Q: The target is a carboxymuconolactone decarboxylase family protein from Mycobacterium, with this sequence: MSRVAPLAPRRGAKKMPQASCLRKLGESLYVAALLPGRTRTTAILRICALVCCAYEWGGQAAFWGPIAGVSDDECDALVTGGPDEPRWSPAERTLIEAVDELERTGSWSEATWIALGRFLSDEQRIELLTAVGWYRTICTLCNALALPVEGWMRPWPGPAC

The starting minibinder is: MDEDLLEELEELKEELLEIFDEYMDGDIDEDEKSERMKAFFKEYHEVRRKVSEDNPELVRLMRQIEHPIRNMAIVIVIYRIDNDDDD

Modelled complex:
């Protein structure tokens, strides 16, 4: 049961101070978007997959996948498989492993920092940390409030969460 | 050319805002919103591929369209929490 299920969209919805602050925080994280779109979207899709957030994953796959050059099959593979599959380049394997490590441990080892540094600047690695952390927060909201997947979103390819 | 793309992006921005406004006002339901969003995404993706990153006005309009989409989950969560329910 959705924890917001008895609520319906309200006509002439009011502006709430908390809504404004959360939107501004989310927007501020994109002021200096240095990551290539494919890198960013792959990482976001992976963290959504790891925490079983069909809502945010489905929206990211449907809207951002095409823009970022992440195919439907690649979106699905980020849910159903892992970094070791032959479809991923060495950089993409490192990226996916880094997202997995963040969720598993809450941090990056020195080896991970260095490995990402082979293709990401210091600023890009900080952006990656920030993007994954922000979307982890988004996933927590979606999951904890049981937001229903919308019809335009890509269907979840894995077992039901 | 670029002028035509500016017009297309302005129209797409207006359509996106209408979809959100009508949904939040209760004038369309989730099924209607989803069908209009699918049509919007298809058209936007086609136009987006034509946009040069060298044109700052095109980039500005792209950002104006993409920013609310990036925050969609937050907007929906907050709108539903903020809903005036007259229990």
């Amino acid at each position: 049961m959705s924890r917001v299920a008895p609520l319906a969209p309200r006509r002439g919805a009011k502006k709430m101070p908390q809504a404004s602050c959360l939107r501004k925080l989310g927007e501020s994280l994109y002021v200096a978007a240095l990551l290539p779109g494919r890198t960013r979207t792959t990482a976001i899709l992976r963290i959504c997959a790891l925490v079983c957030c069909a809502y945010e994953w489905g929206g990211q796959a449907a809207f951002w996948g095409p823009i970022a050059g992440v195919s439907d099959d690649e979106c699905d593979a980020l849910v159903t498989g892992g970094p070791d599959e032959p479809r991923w380049s060495p950089a993409e394997r490192t990226l996916i492993e880094a997202v997995d490590e963040l969720e598993r441990t809450g941090s990056w080892s020195e080896a991970t920092w260095i490995a990402l540094g082979r293709f990401l600047s210091d600023e890009q690695r900080i952006e990656l940390l920030t993007a994954v952390g922000w979307y982890r927060t988004i996933c927590t909201l979606c999951n904890a409030l049981a937001l229903p997947v919308e019809g335009w979103m890509r269907p979840w390819p894995g077992p039901a969460c | 050319m670029d002028e035509d793309l500016l017009e297309e992006l302005e129209e797409l921005k207006e359509e996106l805002l209408e979809i959100f406004d009508e949904y939040m006002d209760g004038d369309i339901d989730e099924d209607e919103k989803s069908e209009r969003m699918k049509a919007f995404f298809k058209e936007y993706h086609e136009v987006r591929r034509k946009v040069s990153e060298d044109n700052p006005e095109l980039v500005r309009l792209m950002r104006q369209i993409e920013h609310p989409i990036r925050n969609m989950a937050i907007v929906i969560v907050i709108y539903r929490i903020d809903n005036d329910d007259d229990d």

A: Every structure and binding effect discussed here is predicted rather than measured.

Q: Does Met72Tyr compromise predicted binding relative to the starting design?

A: No, it's a large improvement, and this candidate becomes the parent. Met72, in the binder's third helix, rests against target Trp152. Tyrosine contacts both Trp152 and Glu150 and hydrogen-bonds to each, while the binder repositions. A ring with a polar tip probably suits this partly aromatic, partly charged loop.

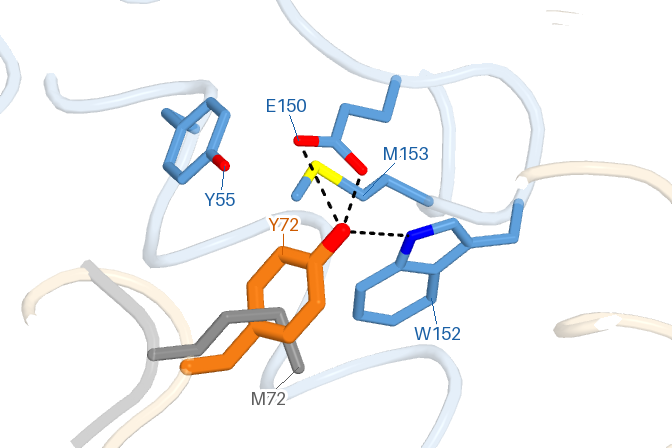
Met72Tyr near target Glu150 and Trp152, with the old side chain gray, the new one orange and target residues blue. Dashes in these pictures mark polar contacts in a single prediction; only those that persist from model to model count as bonds in the text.

Q: Describe the change in predicted affinity from Phe20Leu/Val75Asp.

A: It rises, making this the parent. Position 20, in the first helix, has no stable target contact either way. Val75 only grazes target Leu7, whereas aspartate forms a salt bridge with target Arg23 as the binder resettles. That charge pairing is the likelier cause, though neither substitution appears alone.

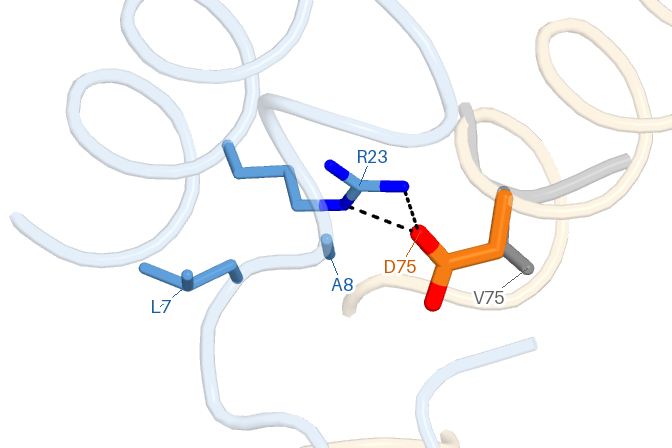
Val75Asp with target Leu7, Ala8 and Arg23.

Q: What is the expected binding outcome of Glu30Phe/Tyr44Asp?

A: Likely impaired, so the parent stays. In the second helix, Phe30 removes a like-charge pairing with target Glu150 and reaches Pro148, but Asp44 gives up most of tyrosine's contact with target Phe63. The binder moves, and its Ser34 and His45 lose hydrogen bonds to the target backbone, though Ser34 finds Glu150 instead. Putting a charge beside Phe63 may outweigh any relief at position 30.

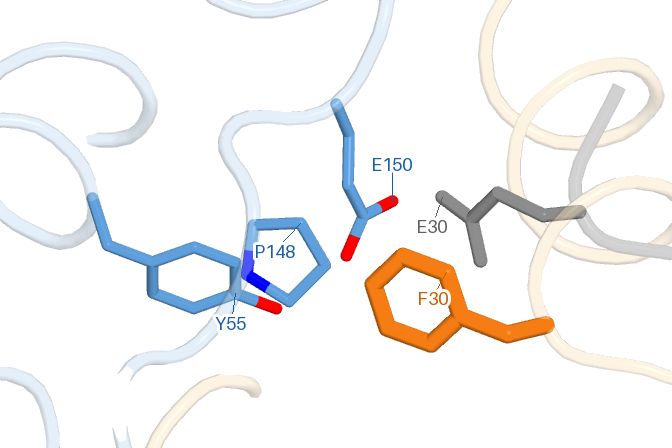
Glu30Phe with target Tyr55, Pro148 and Glu150.

Q: Is Asn71Leu/Asp82Glu something I'd regret ordering?

A: Not really; predicted binding is unchanged, and the parent stays. Leu71 trades a hydrogen bond to target Glu27 for contact with Gly26 and Glu27. In a shifted arrangement, Glu82 lies more closely along the target's Lys14 to Met16 loop and hydrogen-bonds to its backbone. Gains and losses may cancel.

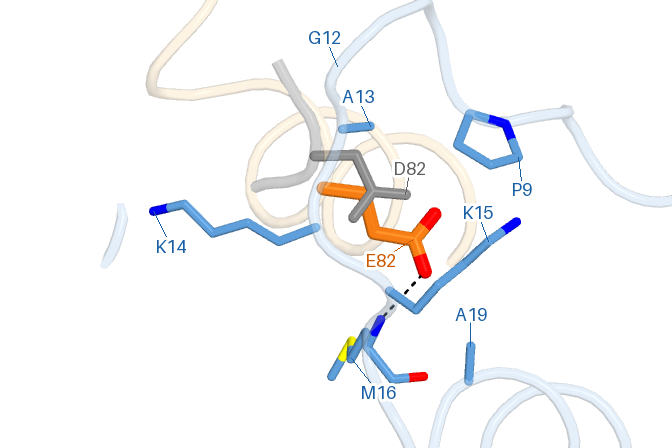
Asp82Glu with target Pro9, Lys14, Lys15 and Met16.

Q: How does Ile69Pro look for binding?

A: Poor; predicted binding deteriorates, so it is dropped. Ile69, in the third helix, touches target Phe63 and Trp64, while proline keeps only Phe63. It probably covers this aromatic patch less well, and its missing backbone NH may unsettle the helix here.

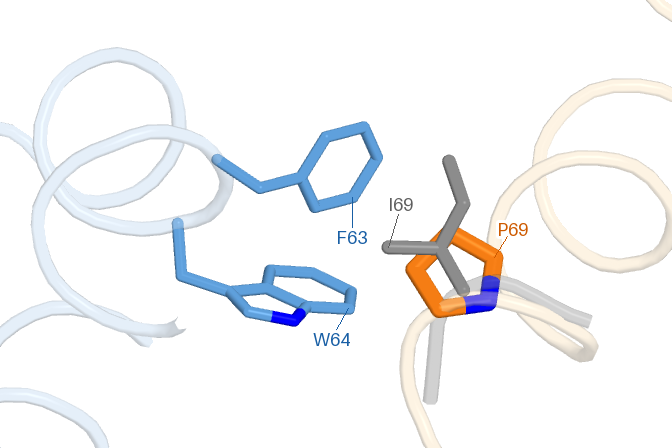
Ile69Pro with target Phe63 and Trp64.

Q: How does binding shift, if at all, with Asp31Lys/Arg48Tyr?

A: It isn't predicted to shift, and neither substitution is kept. Position 31 stays off the target, and Tyr48 meets target Ile67 as arginine does. New salt bridges from binder Asp21 and Asp25 to target Arg10 and Arg11 bring no evident benefit.

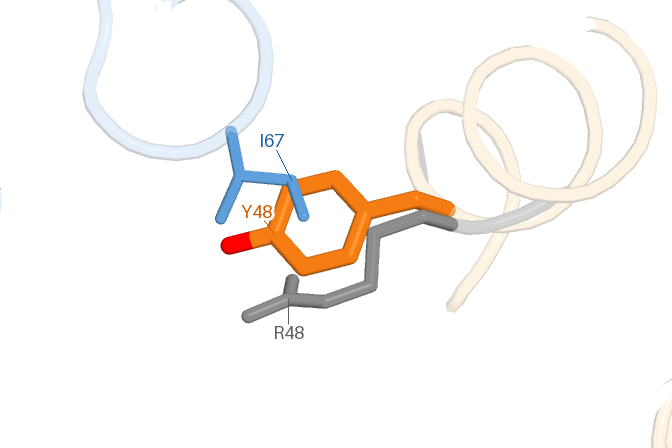
Arg48Tyr with target Ile67.

Q: Does Arg48His compromise binding?

A: No, it is predicted to match the parent, which stays. Histidine also contacts target Ile67, despite some binder movement. With three different side chains serving, this position seems to need only some surface against the isoleucine.

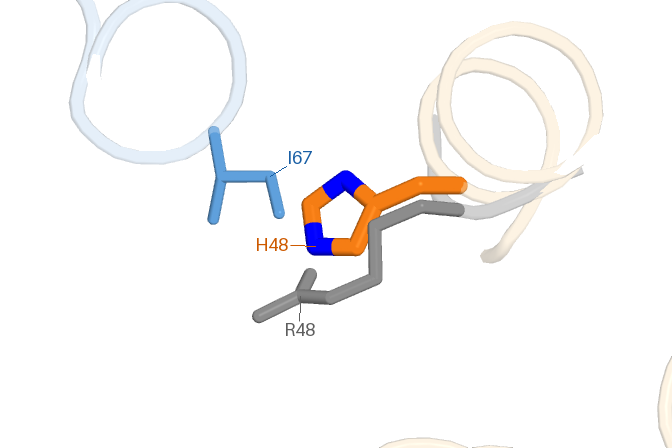
Arg48His with target Ile67.

Q: What happens to predicted affinity with Arg80Trp?

A: It falls, and the candidate is set aside. Arg80, late in the third helix, hydrogen-bonds to the backbone of target Leu145 and leans against Leu147. Tryptophan holds no lasting target contact, the binder reorients, and its Ile81 loses target Met16. The rigid ring probably cannot reproduce arginine's flexible reach.

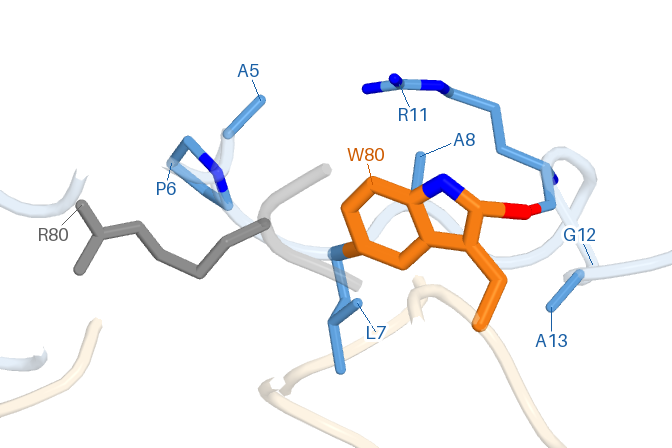
Arg80Trp, with the old binder overlaid on the new pose, near target Ala5 to Ala8 and Arg11 to Ala13.

Q: What binding outcome is expected for Ser34Glu/Phe41Val?

A: Likely improved, and this becomes the parent. Glu34 keeps serine's hydrogen bond to the backbone of target Gly151 and adds contact with Glu150, despite their like charges. Val41 touches target Phe63 and Trp152, as phenylalanine does, and binder Tyr72 now reaches target Met153. A smaller residue at 41 might let the surfaces nest better, but the contacts don't settle which substitution helps.

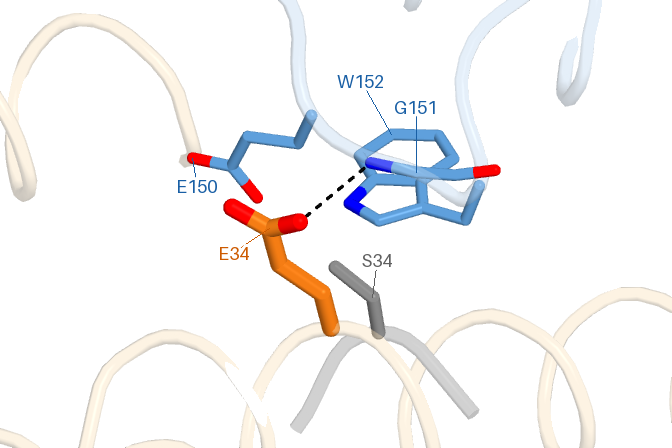
Ser34Glu with target Glu150, Gly151 and Trp152.

Q: Would I regret ordering Asp27Glu?

A: Not really; computed binding is unchanged, so the parent stands. Both acids sit in a binder loop without engaging the target.

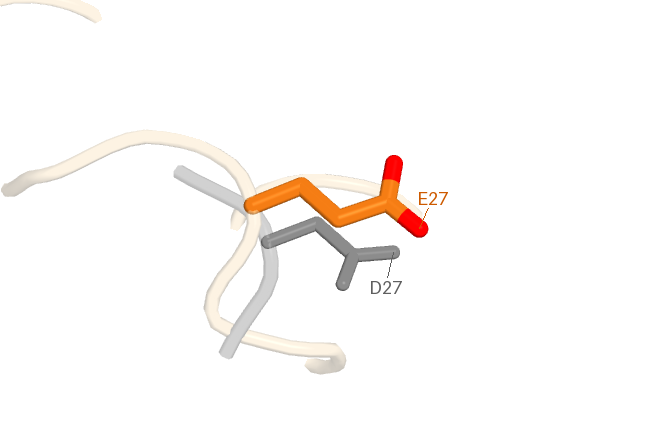
Asp27Glu, with no target residue close enough to draw.

Q: How does Leu17Thr/Leu20Gly look?

A: Unremarkable, with predicted binding unchanged and neither carried forward. These first-helix positions have no persistent target contact before or after, which may explain why shrinking them costs nothing apparent.

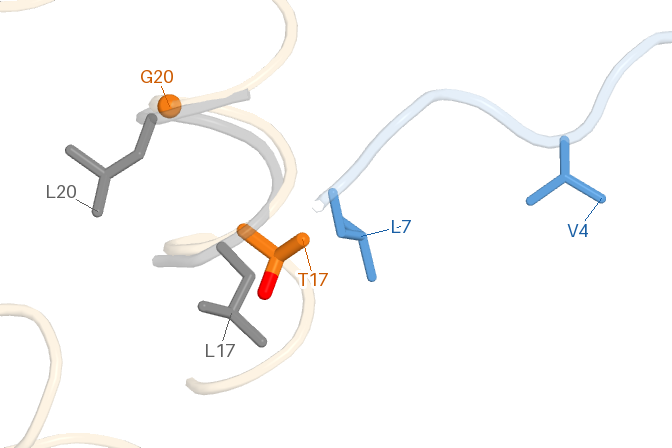
Leu17Thr/Leu20Gly with target Val4 and Leu7.

Q: Which way does binding move, if at all, with His67Asp/Asn71Ala?

A: The prediction doesn't move, nor does the parent change. His67 hydrogen-bonds to target Glu27, and Asn71 skims Arg23 and Glu27. Both replacements lose these contacts, suggesting they are dispensable.

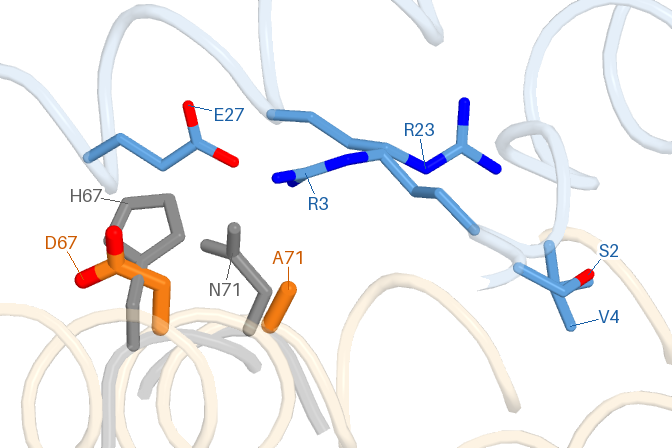
His67Asp/Asn71Ala with target Arg23 and Glu27.

Q: Does Ala73Pro weaken predicted binding?

A: No, it matches the parent and isn't adopted. Alanine touches target Tyr55, proline touches Ile138 instead, and binder Tyr72 loses target Met153. One small hydrophobic contact may replace another, and proline's cost in this helix evidently depends on position.

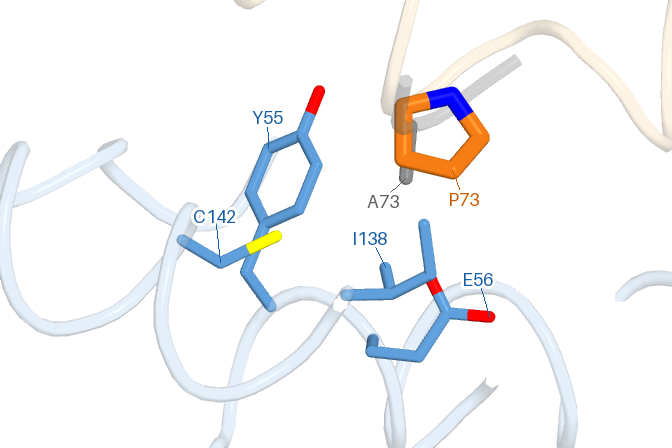
Ala73Pro with target Tyr55 and Ile138.

Q: Describe the effect of Leu20Ile on predicted affinity.

A: It holds steady, and leucine stays. Neither side chain settles against the target, consistent with glycine also being tolerated here.

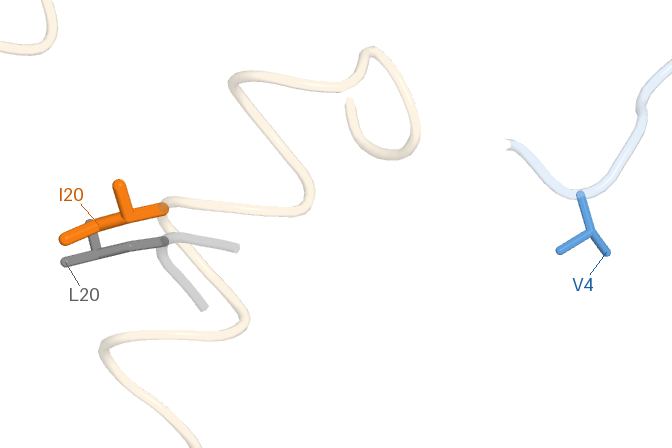
Leu20Ile with target Val4.

Q: What is the expected outcome of Asp21Asn/Tyr23Phe?

A: Binding is likely comparable, so the parent remains. Asn21 gains a hydrogen bond to the backbone of target Ala5 and contact with Leu7, while position 23 stays unengaged. Touching the target's N-terminal stretch appears to add little.

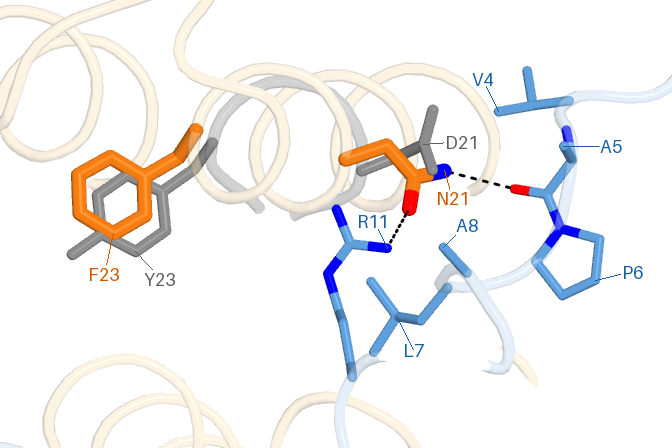
Asp21Asn/Tyr23Phe with target Ala5 and Leu7.

Q: Is Tyr44Trp/His67Phe an order I'd regret?

A: Probably; predicted binding gets worse, and both are discarded. Trp44 still meets target Phe63. Phe67 stays beside target Glu27 without the hydrogen bond, and binder Arg70 ends up near the like charge of target Arg40. Since Asp67 loses that bond harmlessly, added bulk is a more plausible cause, though at which position is unclear.

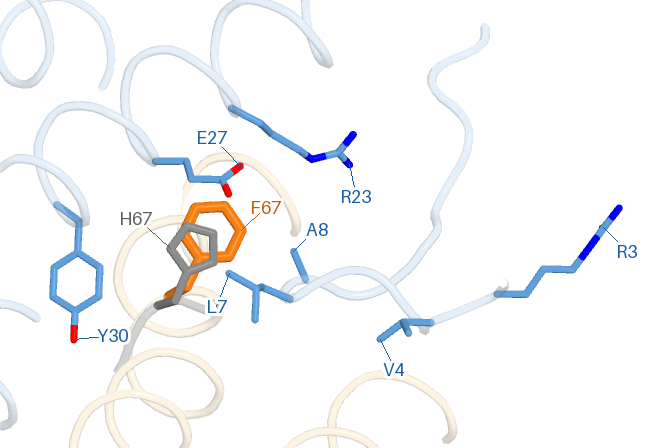
His67Phe with target Arg23, Glu27 and Tyr30.

Q: How does Gln64Glu/Asp85Ala look for binding?

A: Unremarkable; the prediction is level with the parent, which stays. Position 64 is off the interface in both forms, and alanine removes only a faint contact between the binder's tail and target Lys15.

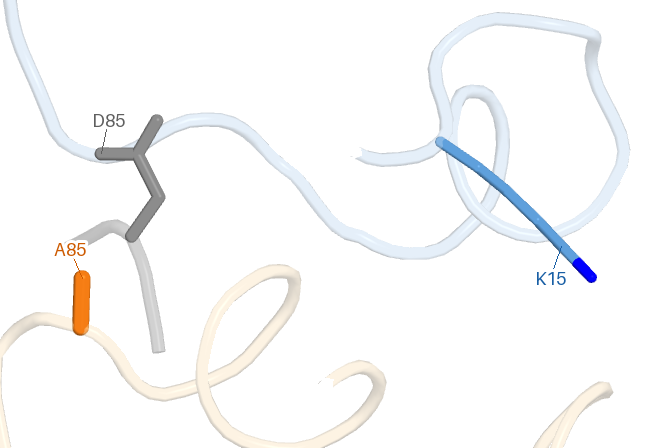
Asp85Ala with target Lys15.

Q: Does binding shift with Asp25Ala/Ile69Met?

A: Not in the predictions, so neither is kept. Position 25 exchanges a glancing contact with target Arg10 for one with Ala5. Met69 keeps target Phe63 and trades Trp64 for Trp152. Unlike proline, it is helix-friendly and still spans two aromatic residues, which may be enough.

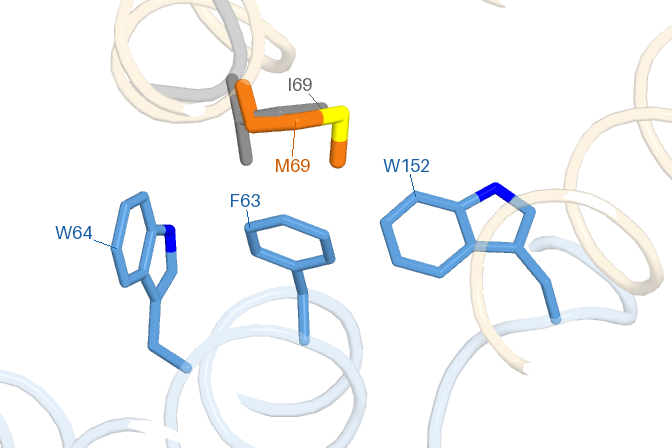
Ile69Met with target Phe63, Trp64 and Trp152.

Q: Which design comes out best overall?

A: The one carrying Phe20Leu/Ser34Glu/Phe41Val/Met72Tyr/Val75Asp, predicted to bind far better than the start, with a confidently modelled interface: MDEDLLEELEELKEELLEILDEYMDGDIDEDEKEERMKAFVKEYHEVRRKVSEDNPELVRLMRQIEHPIRNYAIDIVIYRIDNDDDD

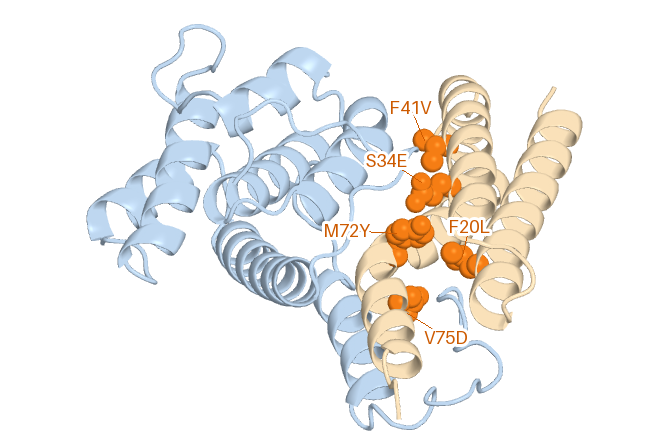
The final complex, with the target pale blue, the binder pale orange and side chains that differ from the start as orange spheres.

Q: What does this target want from a binder?

A: The predictions favor second and third helices that cover the target's aromatic Phe63, Trp64 and Trp152, using binder Met37, Val41, Tyr44 and Ile69, with His45 hydrogen-bonding to the Phe63 backbone. The clearest preference is tyrosine at 72, combining ring contact with hydrogen bonds to target Glu150 and Trp152.

Around that patch, they favor Asp75 opposite target Arg23 and Glu34 together with Val41, although these gains all come from paired substitutions. Arg80 is worth keeping beside target Leu147, and position 69 suits a hydrophobic side chain such as isoleucine or methionine.

They disfavor proline at 69 and tryptophan at 80. Replacing Tyr44 also deserves caution, since both candidates that do so fare worse, each with a second substitution. Position 48 is permissive, and extra contacts from the first helix to the target's N-terminal stretch bring no evident gain in predicted binding.